User: The target is a polymerase nucleotidyl transferase domain-containing protein from Methanosarcinales, and the binder is an antibody Fv.

Target sequence: MNREEIAKEFADRILSRFEDRIEKIILFGSVARGESGANSDIDVLVVTRQKDIGTMKEICGVAYDVSIRHFTGISPKIYSHDEIVRSLRVMTTFIEEILNDEVPLHGSIRDYRAAT

Starting design: VH: DVQLQESGPSLVKPSQTLSLTCSVTGDSIKNKRWSWIRKFPGNRLEYMGYVRTEVLIAYNPSLKSRISITRDTSKNQYYLDLNSVTTEDTATYYCANMKRDYWGQGTLVTVSA VL: DIVLTQSPATLSVTPGNSVSLSCRASQSISDDLHWYQQKSHESPRLLIKFASTLMSGIPSRFSGSGSGTDFTLSINSVETEDFGMYFCQQHYTLHGTFGGGTKLEIK

Predicted structure:
């Protein structure tokens, strides 16, 4: 299974468990750019509806399980709706990199700019 | 209440494409897993695949060369296309959101010359 | 592919007695195992999701247990409405798979 397919498995699994709490799932970083080596982590932005440590722990648990199964590191970056909207308004370096690199698996962070 | 309804032909000739539509009412199909399942004579169920988005799609490997599952959010419908059918594709076809327990009534499709 | 093996294939029971239906996975699927009932001429119905979570509206005589590779559906005091086919299904992988089914029938 290639890294992009592994990222899709992760996205589908967290949506199956937490779909009402998950707004966006975005592949970014070296895998999204097609620049990954054999040992590169799979960087995935997960945007949750609300900031909730329980949900963050569960998402990290799924990332760990998928990583072990495929012998590949999934690196989830978990932010709430409000944190992402704030980052878009100030245009942080992190959010600029996401906008440039994003491979949307579920929605797009550009949707937040259209809604405002 | 959410309702699913399959529509399409009940008889298809071998080598043709089987095309089915699932119409969903009472909820939006956006951001949910929408599946196709079939039941063969003899009560065996087969998971055919799902569509969630244009990117989050997966198919049963045994069907991967012949199957396409697509959606149209403006019509609130999703579709099954199964190419190059044989008599072994005769089954009752269901559309479903399995985790939410939404099922269509099922439609029998017979593949026969 | 993940194979789900259900046993027994047929289970005959007198109403009022309790039964257990087995589903074994060819590799670990964590708790991503779900139980469906299908009666003649009806669509499947979800009884239990994620191994042990009983769906709303399903009688409490149904319960599920297991994790990893071995899963069990239990029905305490079988009622006449419970006869039919029972399927386990996994979605741990991107494409789900069904078990072969267990037919629950009157003895």
């Amino acid at each position: 299974m290639n890294r992009e397919e592994i990222a899709k498995e992760f996205a589908d699994r967290i949506l199956s468990r937490f779909e009402d709490r998950i707004e966006k799932i975005i592949l970014f970083g070296s895998v999204a750019r097609g620049e990954s080596g054999a040992n590169s982590d799979i960087d995935v932005l997960v945007v949750t509806r609300q900031k909730d440590i329980g949900t963050m722990k569960e998402i990290c648990g799924v990332a760990y399980d998928v990583s072990i199964r495929h012998f590949t590191g999934i690196s989830p970056k978990i932010y709430s709706h409000d944190e992402i909207v704030r980052s878009l308004r100030v245009m942080t370096t992190f959010i600029e990199e996401i906008l440039n690199d994003e491979v949307p698996l579920h929605g797009s962070i550009r949707d937040y700019r259209a809604a405002t | 209440d959410v309702q699913l309804q399959e529509s399409g032909p009940s008889l298809v000739k071998p080598s043709q494409t089987l095309s089915l539509t699932c119409s969903v009412t009472g909820d939006s199909i956006k951001n949910k897993r929408w599946s196709w399942i079939r039941k063969f004579p003899g009560n065996r169920l087969e998971y055919m695949g799902y569509v969630r988005t244009e990117v989050l799609i997966a198919y049963n490997p045994s069907l991967k060369s012949r199957i396409s599952i697509t959606r149209d959010t403006s019509k609130n419908q999703y579709y099954l296309d199964l190419n190059s059918v044989t008599t072994e594709d005769t089954a009752t076809y269901y559309c479903a959101n399995m985790k939410r327990d939404y099922w269509g009534q099922g439609t029998l499709v017979t593949v026969s010359a | 592919d993940i194979v789900l093996t259900q046993s027994p294939a047929t289970l005959s029971v007198t109403p009022g007695n309790s039964v257990s239906l087995s589903c074994r996975a060819s590799q670990s699927i964590s708790d991503d195992l779900h139980w469906y009932q299908q009666k003649s001429h009806e669509s499947p119905r979800l009884l239990i999701k994620f191994a042990s979570t009983l769906m709303s509206g399903i009688p409490s005589r149904f319960s599920g247990s297991g994790s990893g590779t071995d899963f069990t559906l239990s029905i305490n005091s079988v009622e006449t409405e419970d006869f039919g086919m029972y399927f386990c299904q996994q979605h741990y992988t991107l494409h789900g798979t069904f078990g072969g089914g267990t037919k629950l029938e009157i003895k």

Where do they meet?

Expert: The site centres on the target's first helix, around Lys8 to Arg17, and extends to Glu19 in a loop, Arg69 in another helix, and Leu105 and His106 on a strand. All structures and binding outcomes here are computed predictions, not measurements. Binder residues are marked VH or VL and numbered sequentially along each chain, not by an antibody scheme. Each candidate is compared with the template, the best design so far.

User: VL Tyr92, in CDR-L3, rests against target Arg13 and Arg69 and makes a backbone hydrogen bond to Arg13. Is the VL p.Tyr92Phe candidate predicted to be a stronger binder?

Expert: No, it is predicted to bind about as well, so the template stays. Phenylalanine keeps the same contacts, suggesting that the hydroxyl adds little.

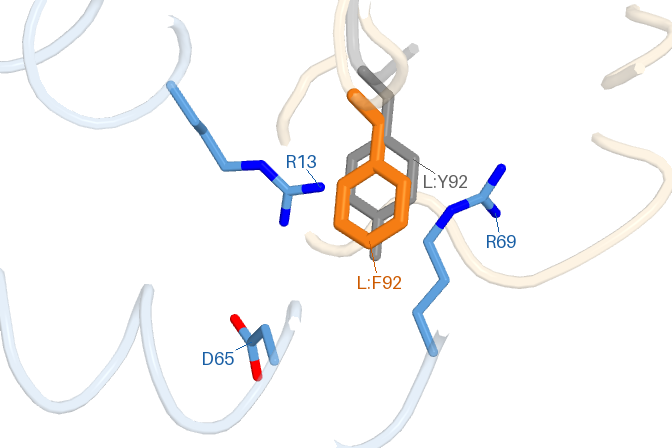
VL p.Tyr92Phe is shown by target Arg13 and Arg69, with the old side chain gray, the new one orange and target residues blue. Each close-up shows one of several predicted models, with close polar atoms joined by dashes; the text goes by what most predictions agree on, which may be fewer bonds.

User: VL Ser30, in CDR-L1, has no lasting contact with the target. Is VL p.Ser30Asp deleterious to modelled binding?

Expert: Yes, it is predicted to be deleterious. The antibody cannot be placed reliably, so no contacts explain the loss. A third consecutive acid, beside VL Asp31 and Asp32, may disturb the loop.

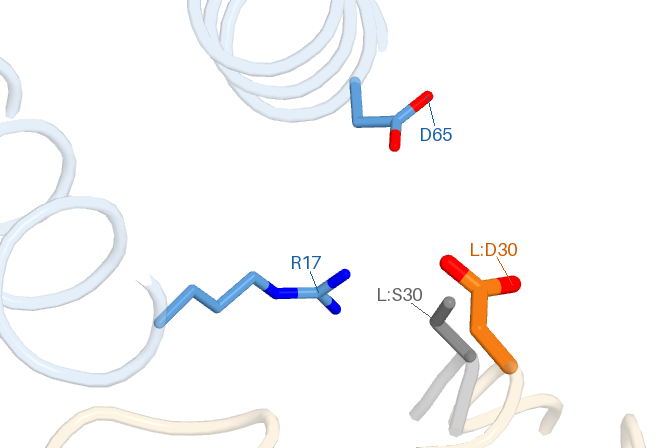
VL p.Ser30Asp is shown with target Arg17 and Asp65.

User: VH Arg52, in CDR-H2, forms a salt bridge with target Asp12 and lies against Leu15. After VH p.Arg52Val, is the binder expected to attach better?

Expert: No, it is expected to attach far less well, and no dependable binding arrangement emerges. Valine has neither arginine's charge nor its reach, and probably cannot replace either contact.

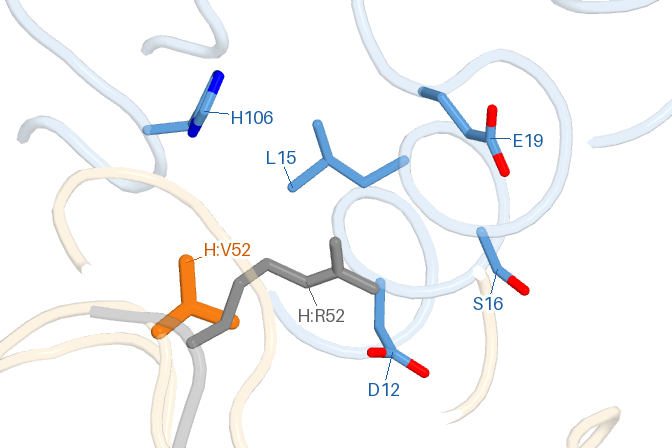
VH p.Arg52Val is shown with target Asp12, Leu15, Ser16 and Glu19.

User: VH Arg33, in CDR-H1, pairs with target Asp12, as VH Arg52 does, and hydrogen-bonds to target Ser16. VH Thr53 grazes target Leu105 and His106, while VL Tyr92 meets target Arg13 and Arg69. Is VH p.Arg33Lys + VH p.Arg52Lys + VH p.Thr53Tyr + VL p.Tyr92His a stronger binder in the predictions?

Expert: No, it is a far weaker predicted binder, with an uncertain position on the target. Lysine keeps the charge but may miss arginine's hydrogen-bonding geometry, and the added tyrosine may crowd the strand. No single substitution can be blamed.

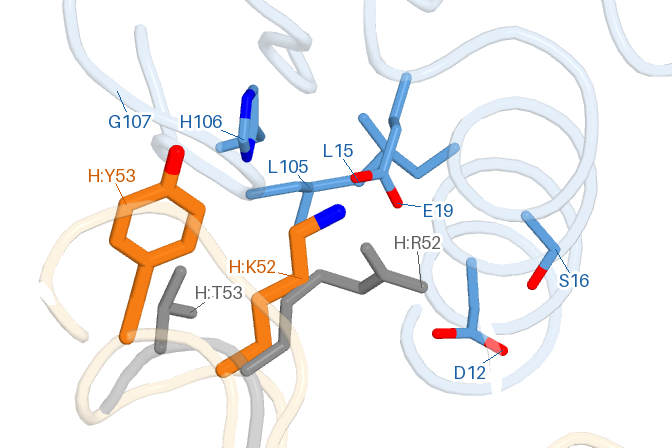
VH p.Arg52Lys + VH p.Thr53Tyr are laid onto the template's pose near target Asp12, Leu105 and His106.

User: VH Asn31 touches target His106, VH Arg52 pairs with target Asp12, VH Arg100 pairs with target Glu19 and Asp20, and VL Leu94 touches target Met1 and Glu9. Is VH p.Asn31Gly + VH p.Arg52Gln + VH p.Arg100Lys + VL p.Leu94Gln deleterious to predicted binding?

Expert: Yes, it is computed to be strongly deleterious, and the complex is too uncertain to interpret. Losing VH Arg52 is a plausible cause, given the valine result, but the other substitutions may contribute.

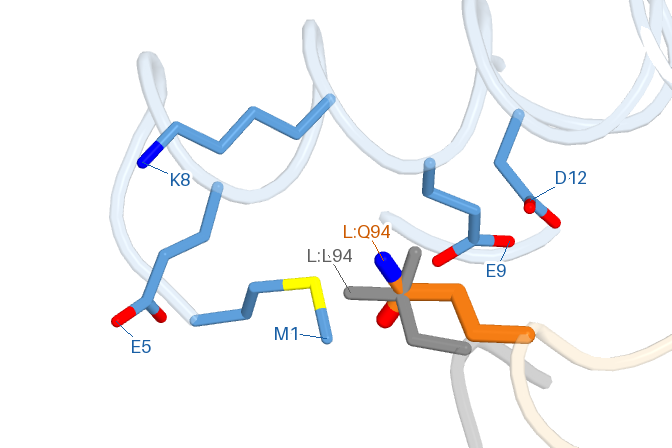
VL p.Leu94Gln is shown with target Met1, Lys8, Glu9 and Asp12.

User: VL Leu94 reaches target Met1 and Glu9 from CDR-L3. After VL p.Leu94Tyr, does the modelled binder attach better?

Expert: No, predicted attachment is about as before, and the starting design remains the template. Tyrosine keeps the contact with target Glu9 but loses Met1, while VL Gln27 gains a hydrogen bond to target Arg69. These changes may offset each other.

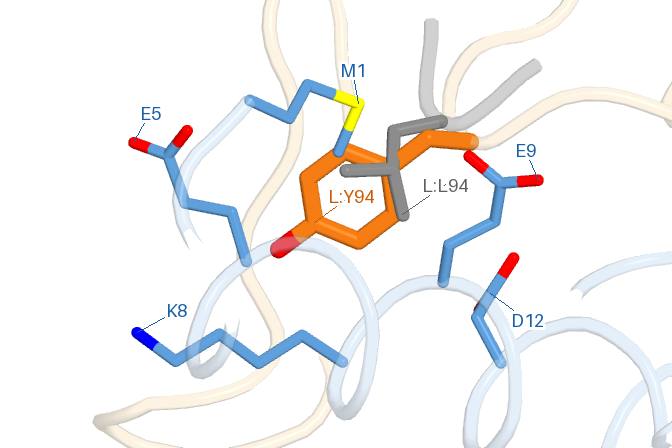
VL p.Leu94Tyr is shown with target Met1, Lys8, Glu9 and Asp12.

User: At that same leucine, beside target Met1 and Glu9, is VL p.Leu94Met predicted to give a stronger binder?

Expert: Yes, predicted binding is far stronger, and this candidate becomes the template. Methionine lies along target Lys8, Glu9 and Asp12. Its flexible, unbranched, nonpolar side chain probably follows the helix surface better than a forked leucine or a rigid ring. Even charged residues offer carbon atoms to pack against.

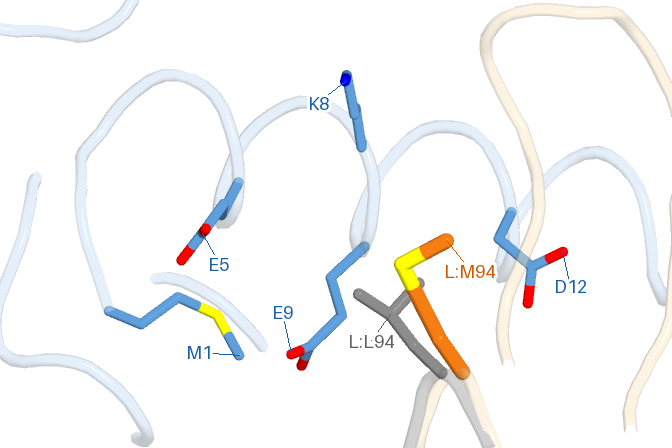
VL p.Leu94Met is shown with target Met1, Lys8, Glu9 and Asp12.

User: VH Tyr50, in CDR-H2, hydrogen-bonds to target Asp12. Is VH p.Tyr50His deleterious to computed binding?

Expert: Yes, it is predicted to be deleterious. Histidine keeps that bond, and VH Arg52 and Lys99 gain hydrogen bonds to target Ser16, but VH Arg33 loses its salt bridge to target Asp12. The shorter side chain may shift the network around that acid unfavorably in this template.

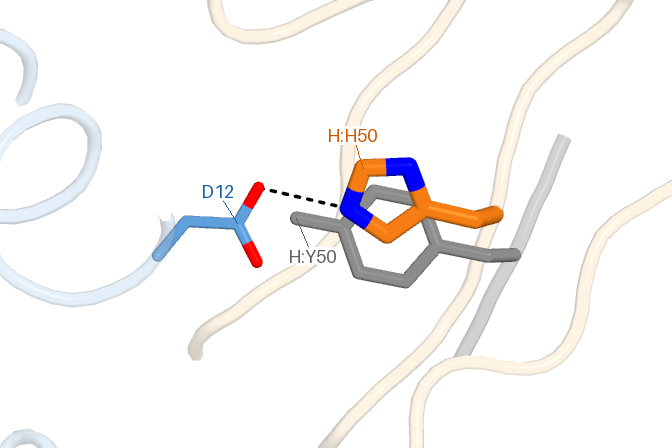
VH p.Tyr50His is shown with target Asp12.

User: VH Asn31, in CDR-H1, leans on target His106. After VH p.Asn31Asp, is the binder expected to attach better?

Expert: No, it is expected to attach about as before, so asparagine stays. Aspartate is similar in size and keeps the contact with target His106, while its charge apparently finds no partner.

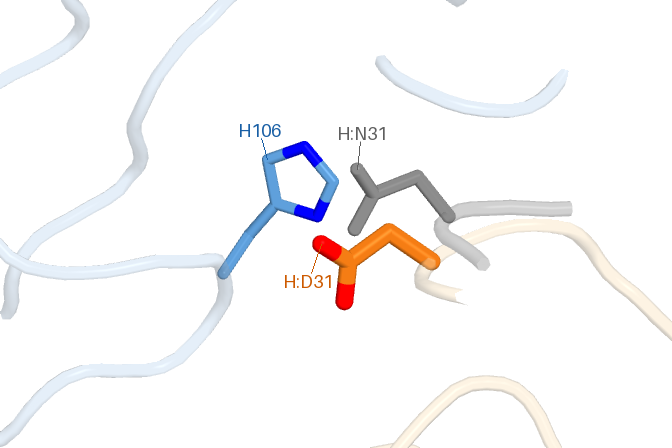
VH p.Asn31Asp is shown with target His106.

User: VL His91, in CDR-L3, only brushes target Asp12 and Arg13. Is the VL p.His91Thr candidate a stronger predicted binder?

Expert: No, it is predicted to be weaker. Threonine makes no persistent target contact, although VL Asp32 gains salt bridges to target Arg13 and Arg17, and VH Lys99 bonds to the backbone of target Ser16. The contacts do not readily explain the decline.

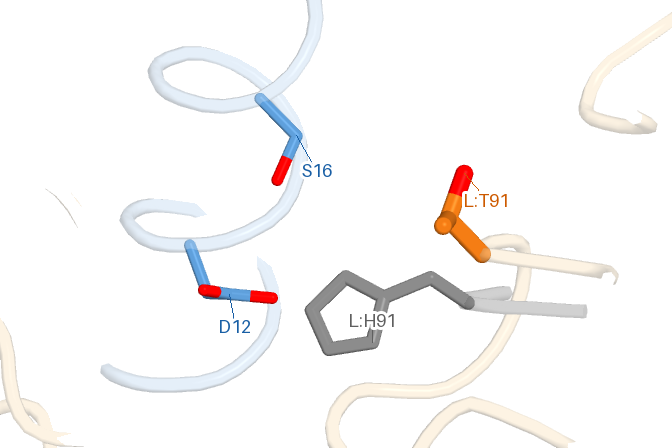
VL p.His91Thr is shown with target Asp12 and Ser16.

User: VL Phe50, in CDR-L2, lies against target Arg17. Is VL p.Phe50Tyr deleterious to modelled binding?

Expert: No, it is predicted to be neutral, and the template is unchanged. Either ring meets target Arg17, so the hydroxyl seems dispensable. Elsewhere, VH Arg52 trades a salt bridge with target Glu19 for a hydrogen bond to Ser16.

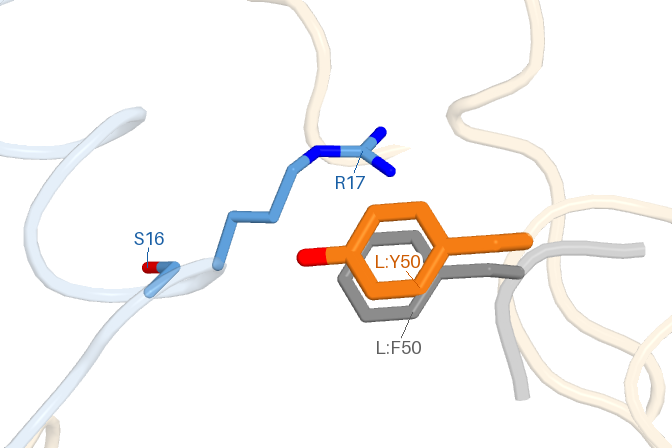
VL p.Phe50Tyr is shown with target Ser16 and Arg17.

User: VH Asn31 still rests on target His106. After VH p.Asn31Lys, is attachment predicted to improve?

Expert: No, the modelled binder attaches less well. Lysine keeps that contact but brings its positive charge near target Lys24. Repulsion probably outweighs new contacts between VH Lys99 and target Ser16, which fits aspartate being tolerated here.

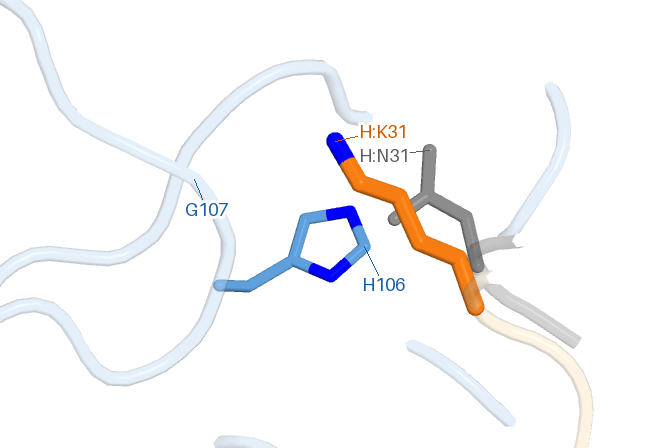
VH p.Asn31Lys is shown with target His106 and Gly107.

User: VH Thr53, in CDR-H2, just skims target Leu105. Is the VH p.Thr53Ser candidate computed to be a stronger binder?

Expert: Yes, it is predicted to be stronger and becomes the template, retaining VL Met94. Serine makes the same glancing contact, so the contacts leave the gain unexplained. Removing the methyl group might let the loop settle more easily.

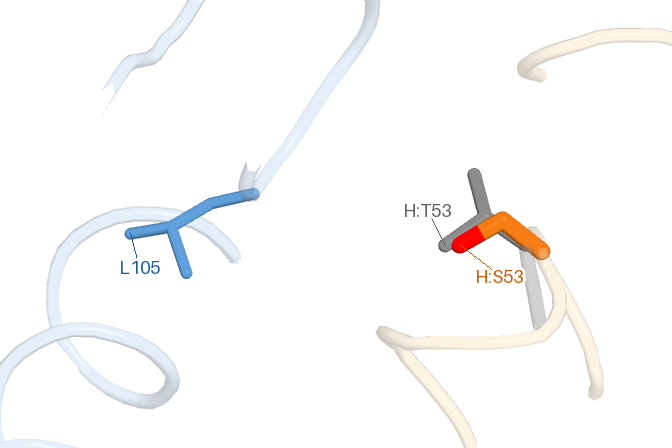
VH p.Thr53Ser is shown with target Leu105.

User: VH Leu56, also in CDR-H2, nestles against target Lys8 and Ala11. Is VH p.Leu56Ile deleterious to predicted binding?

Expert: Yes, it is modelled as deleterious. Isoleucine meets target Asp12 instead. VH Arg52 switches from target Glu19 to Asp12, and VH Val55 gains a backbone bond to target Lys8, but VH Arg100 loses target Asp20 and VL Gln27 loses target Arg69. Branching nearer the backbone probably fits the helix less well.

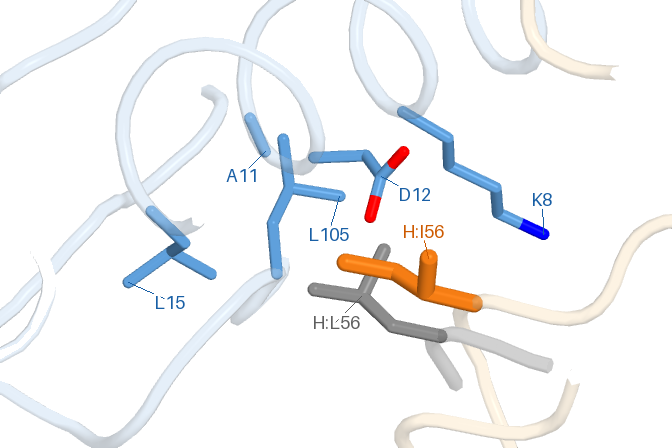
VH p.Leu56Ile is shown with target Lys8, Ala11 and Asp12.

User: In this template, VH Tyr50 both hydrogen-bonds to target Asp12 and presses against it. After VH p.Tyr50His here, is the binder expected to attach better?

Expert: No, it is again expected to attach less well. Histidine keeps the bond but loses the packing. VH Arg52 moves from target Glu19 to Asp12, and both it and VH Arg33 gain bonds to target Ser16. These apparently do not compensate for the smaller ring in this setting.

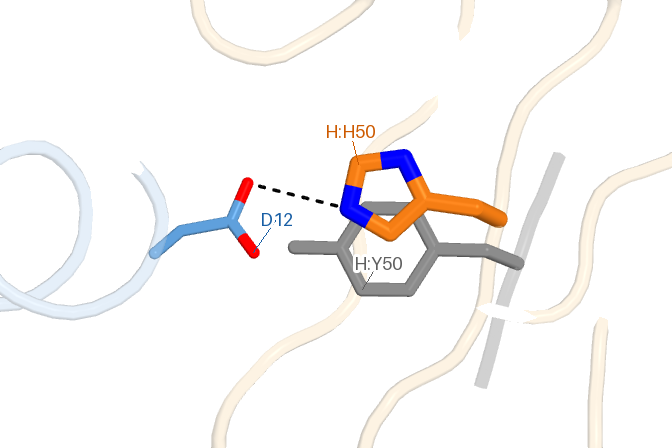
VH p.Tyr50His is shown beside target Asp12.

User: VL Asp31, in CDR-L1, forms a salt bridge with target Arg17. Is the VL p.Asp31Asn candidate a stronger modelled binder?

Expert: No, it is predicted to be weaker. Asparagine hardly engages target Arg17, although VH Arg33 and Arg52 gain polar contacts along the helix. Because the shape changes little, the lost negative charge is the likely cause.

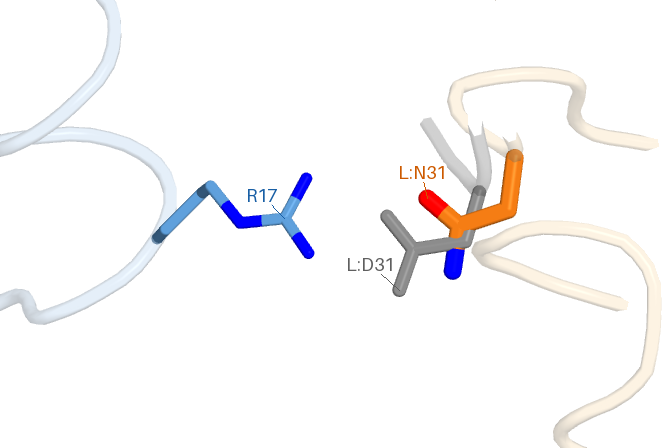
VL p.Asp31Asn is shown with target Arg17.

User: VH Tyr50 holds target Asp12, while VH Lys99, in CDR-H3, only grazes target Leu15, Ser16, Arg17 and Glu19. VL Asp32 and His91 brush target Arg13. Is VH p.Tyr50His + VH p.Lys99Asp + VL p.Asp32Glu + VL p.His91Thr deleterious to computed binding?

Expert: No, it is predicted to be advantageous, and all four substitutions enter the template. VH His50 bonds to and rests against target Asp12, and VH Asp99 does likewise with target Ser16. VL Glu32 forms salt bridges with target Arg13 and Arg69, plausibly through its longer reach, and VL Thr91 makes a backbone hydrogen bond to target Arg13. VH Arg52 leaves target Glu19 for Asp12 and Ser16, while VH Arg33 and Arg100 lose their bridges to target Asp12 and Asp20, respectively.

The histidine and threonine substitutions each weaken predicted binding when made alone, so either their effects depend on their neighbors or the two new acids outweigh them. The credit belongs to the combination.

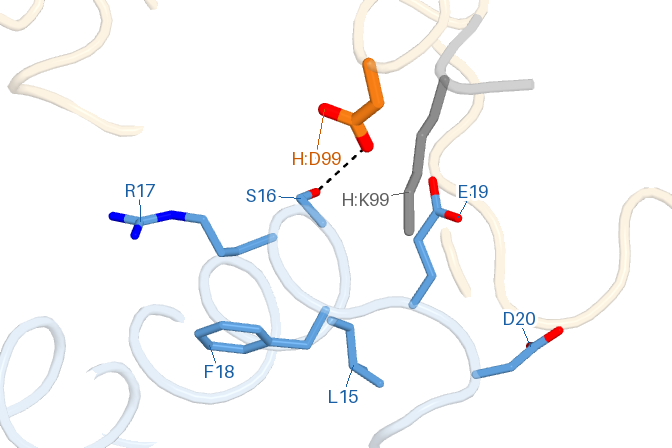
VH p.Lys99Asp is shown with target Leu15, Ser16, Arg17 and Glu19.

User: VH Asp99 now touches and hydrogen-bonds to target Ser16. After VH p.Asp99Pro, does the modelled binder attach better?

Expert: No, it is predicted to attach far less well, so aspartate stays. Proline makes no stable target contact. VH His50 loses its packing against target Asp12, VL Glu32 its bridge to target Arg69, and VL Thr91 its bond to target Arg13, although VL Glu32 and Phe50 pick up target Arg17. Proline removes a polar group and constrains the backbone, so both the lost bond and a reshaped loop may matter.

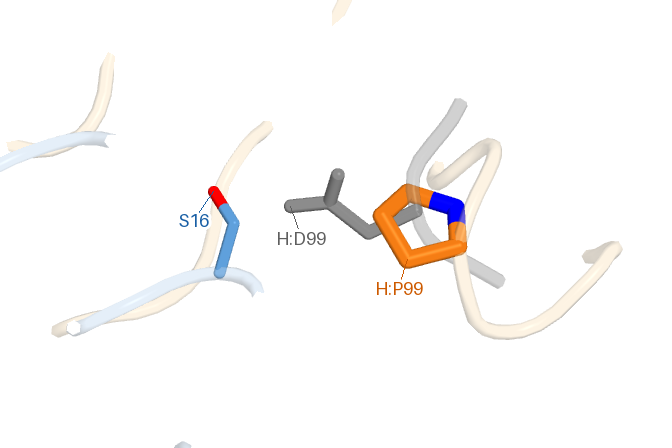
VH p.Asp99Pro is shown with target Ser16.

User: Which design is best overall?

Expert: It carries VH p.Tyr50His + VH p.Thr53Ser + VH p.Lys99Asp + VL p.Asp32Glu + VL p.His91Thr + VL p.Leu94Met. It is predicted to bind far better than the start, with a confidently modelled interface.

Final design: VH: DVQLQESGPSLVKPSQTLSLTCSVTGDSIKNKRWSWIRKFPGNRLEYMGHVRSEVLIAYNPSLKSRISITRDTSKNQYYLDLNSVTTEDTATYYCANMDRDYWGQGTLVTVSA VL: DIVLTQSPATLSVTPGNSVSLSCRASQSISDELHWYQQKSHESPRLLIKFASTLMSGIPSRFSGSGSGTDFTLSINSVETEDFGMYFCQQTYTMHGTFGGGTKLEIK

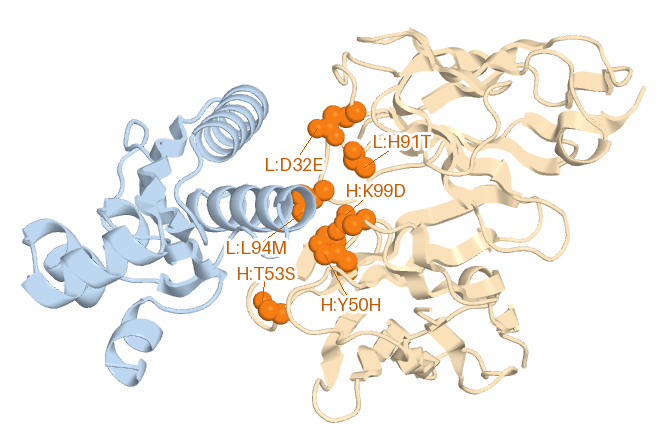
The whole final complex shows the target in pale blue, the binder in pale orange and side chains that differ from the start as orange spheres.

User: What does this target want from a binder?

Expert: The predictions favor a polar network around target Asp12 and Ser16, with arginine at VH 52, joined by VH His50 and Asp99 when these come with VL Glu32 and Thr91. They also favor complementary charges nearby: VL Glu32 for target Arg13 and Arg69, and VH Arg100 for target Glu19. Aspartate is preferred over asparagine at VL 31, although its bridge to target Arg17 is not among the final contacts.

For packing, they favor flexible methionine at VL 94 along the helix, leucine at VH 56 against target Lys8 and Ala11, and an aromatic ring at VL 92 against target Arg69. VH Asn31 and Val55 cover the target's strand, with a small serine preferred at VH 53.

The predictions argue against replacing VH Arg52, and against lysine at VH 31, isoleucine at VH 56, proline at VH 99, aspartate at VL 30, or introducing VH His50 or VL Thr91 alone.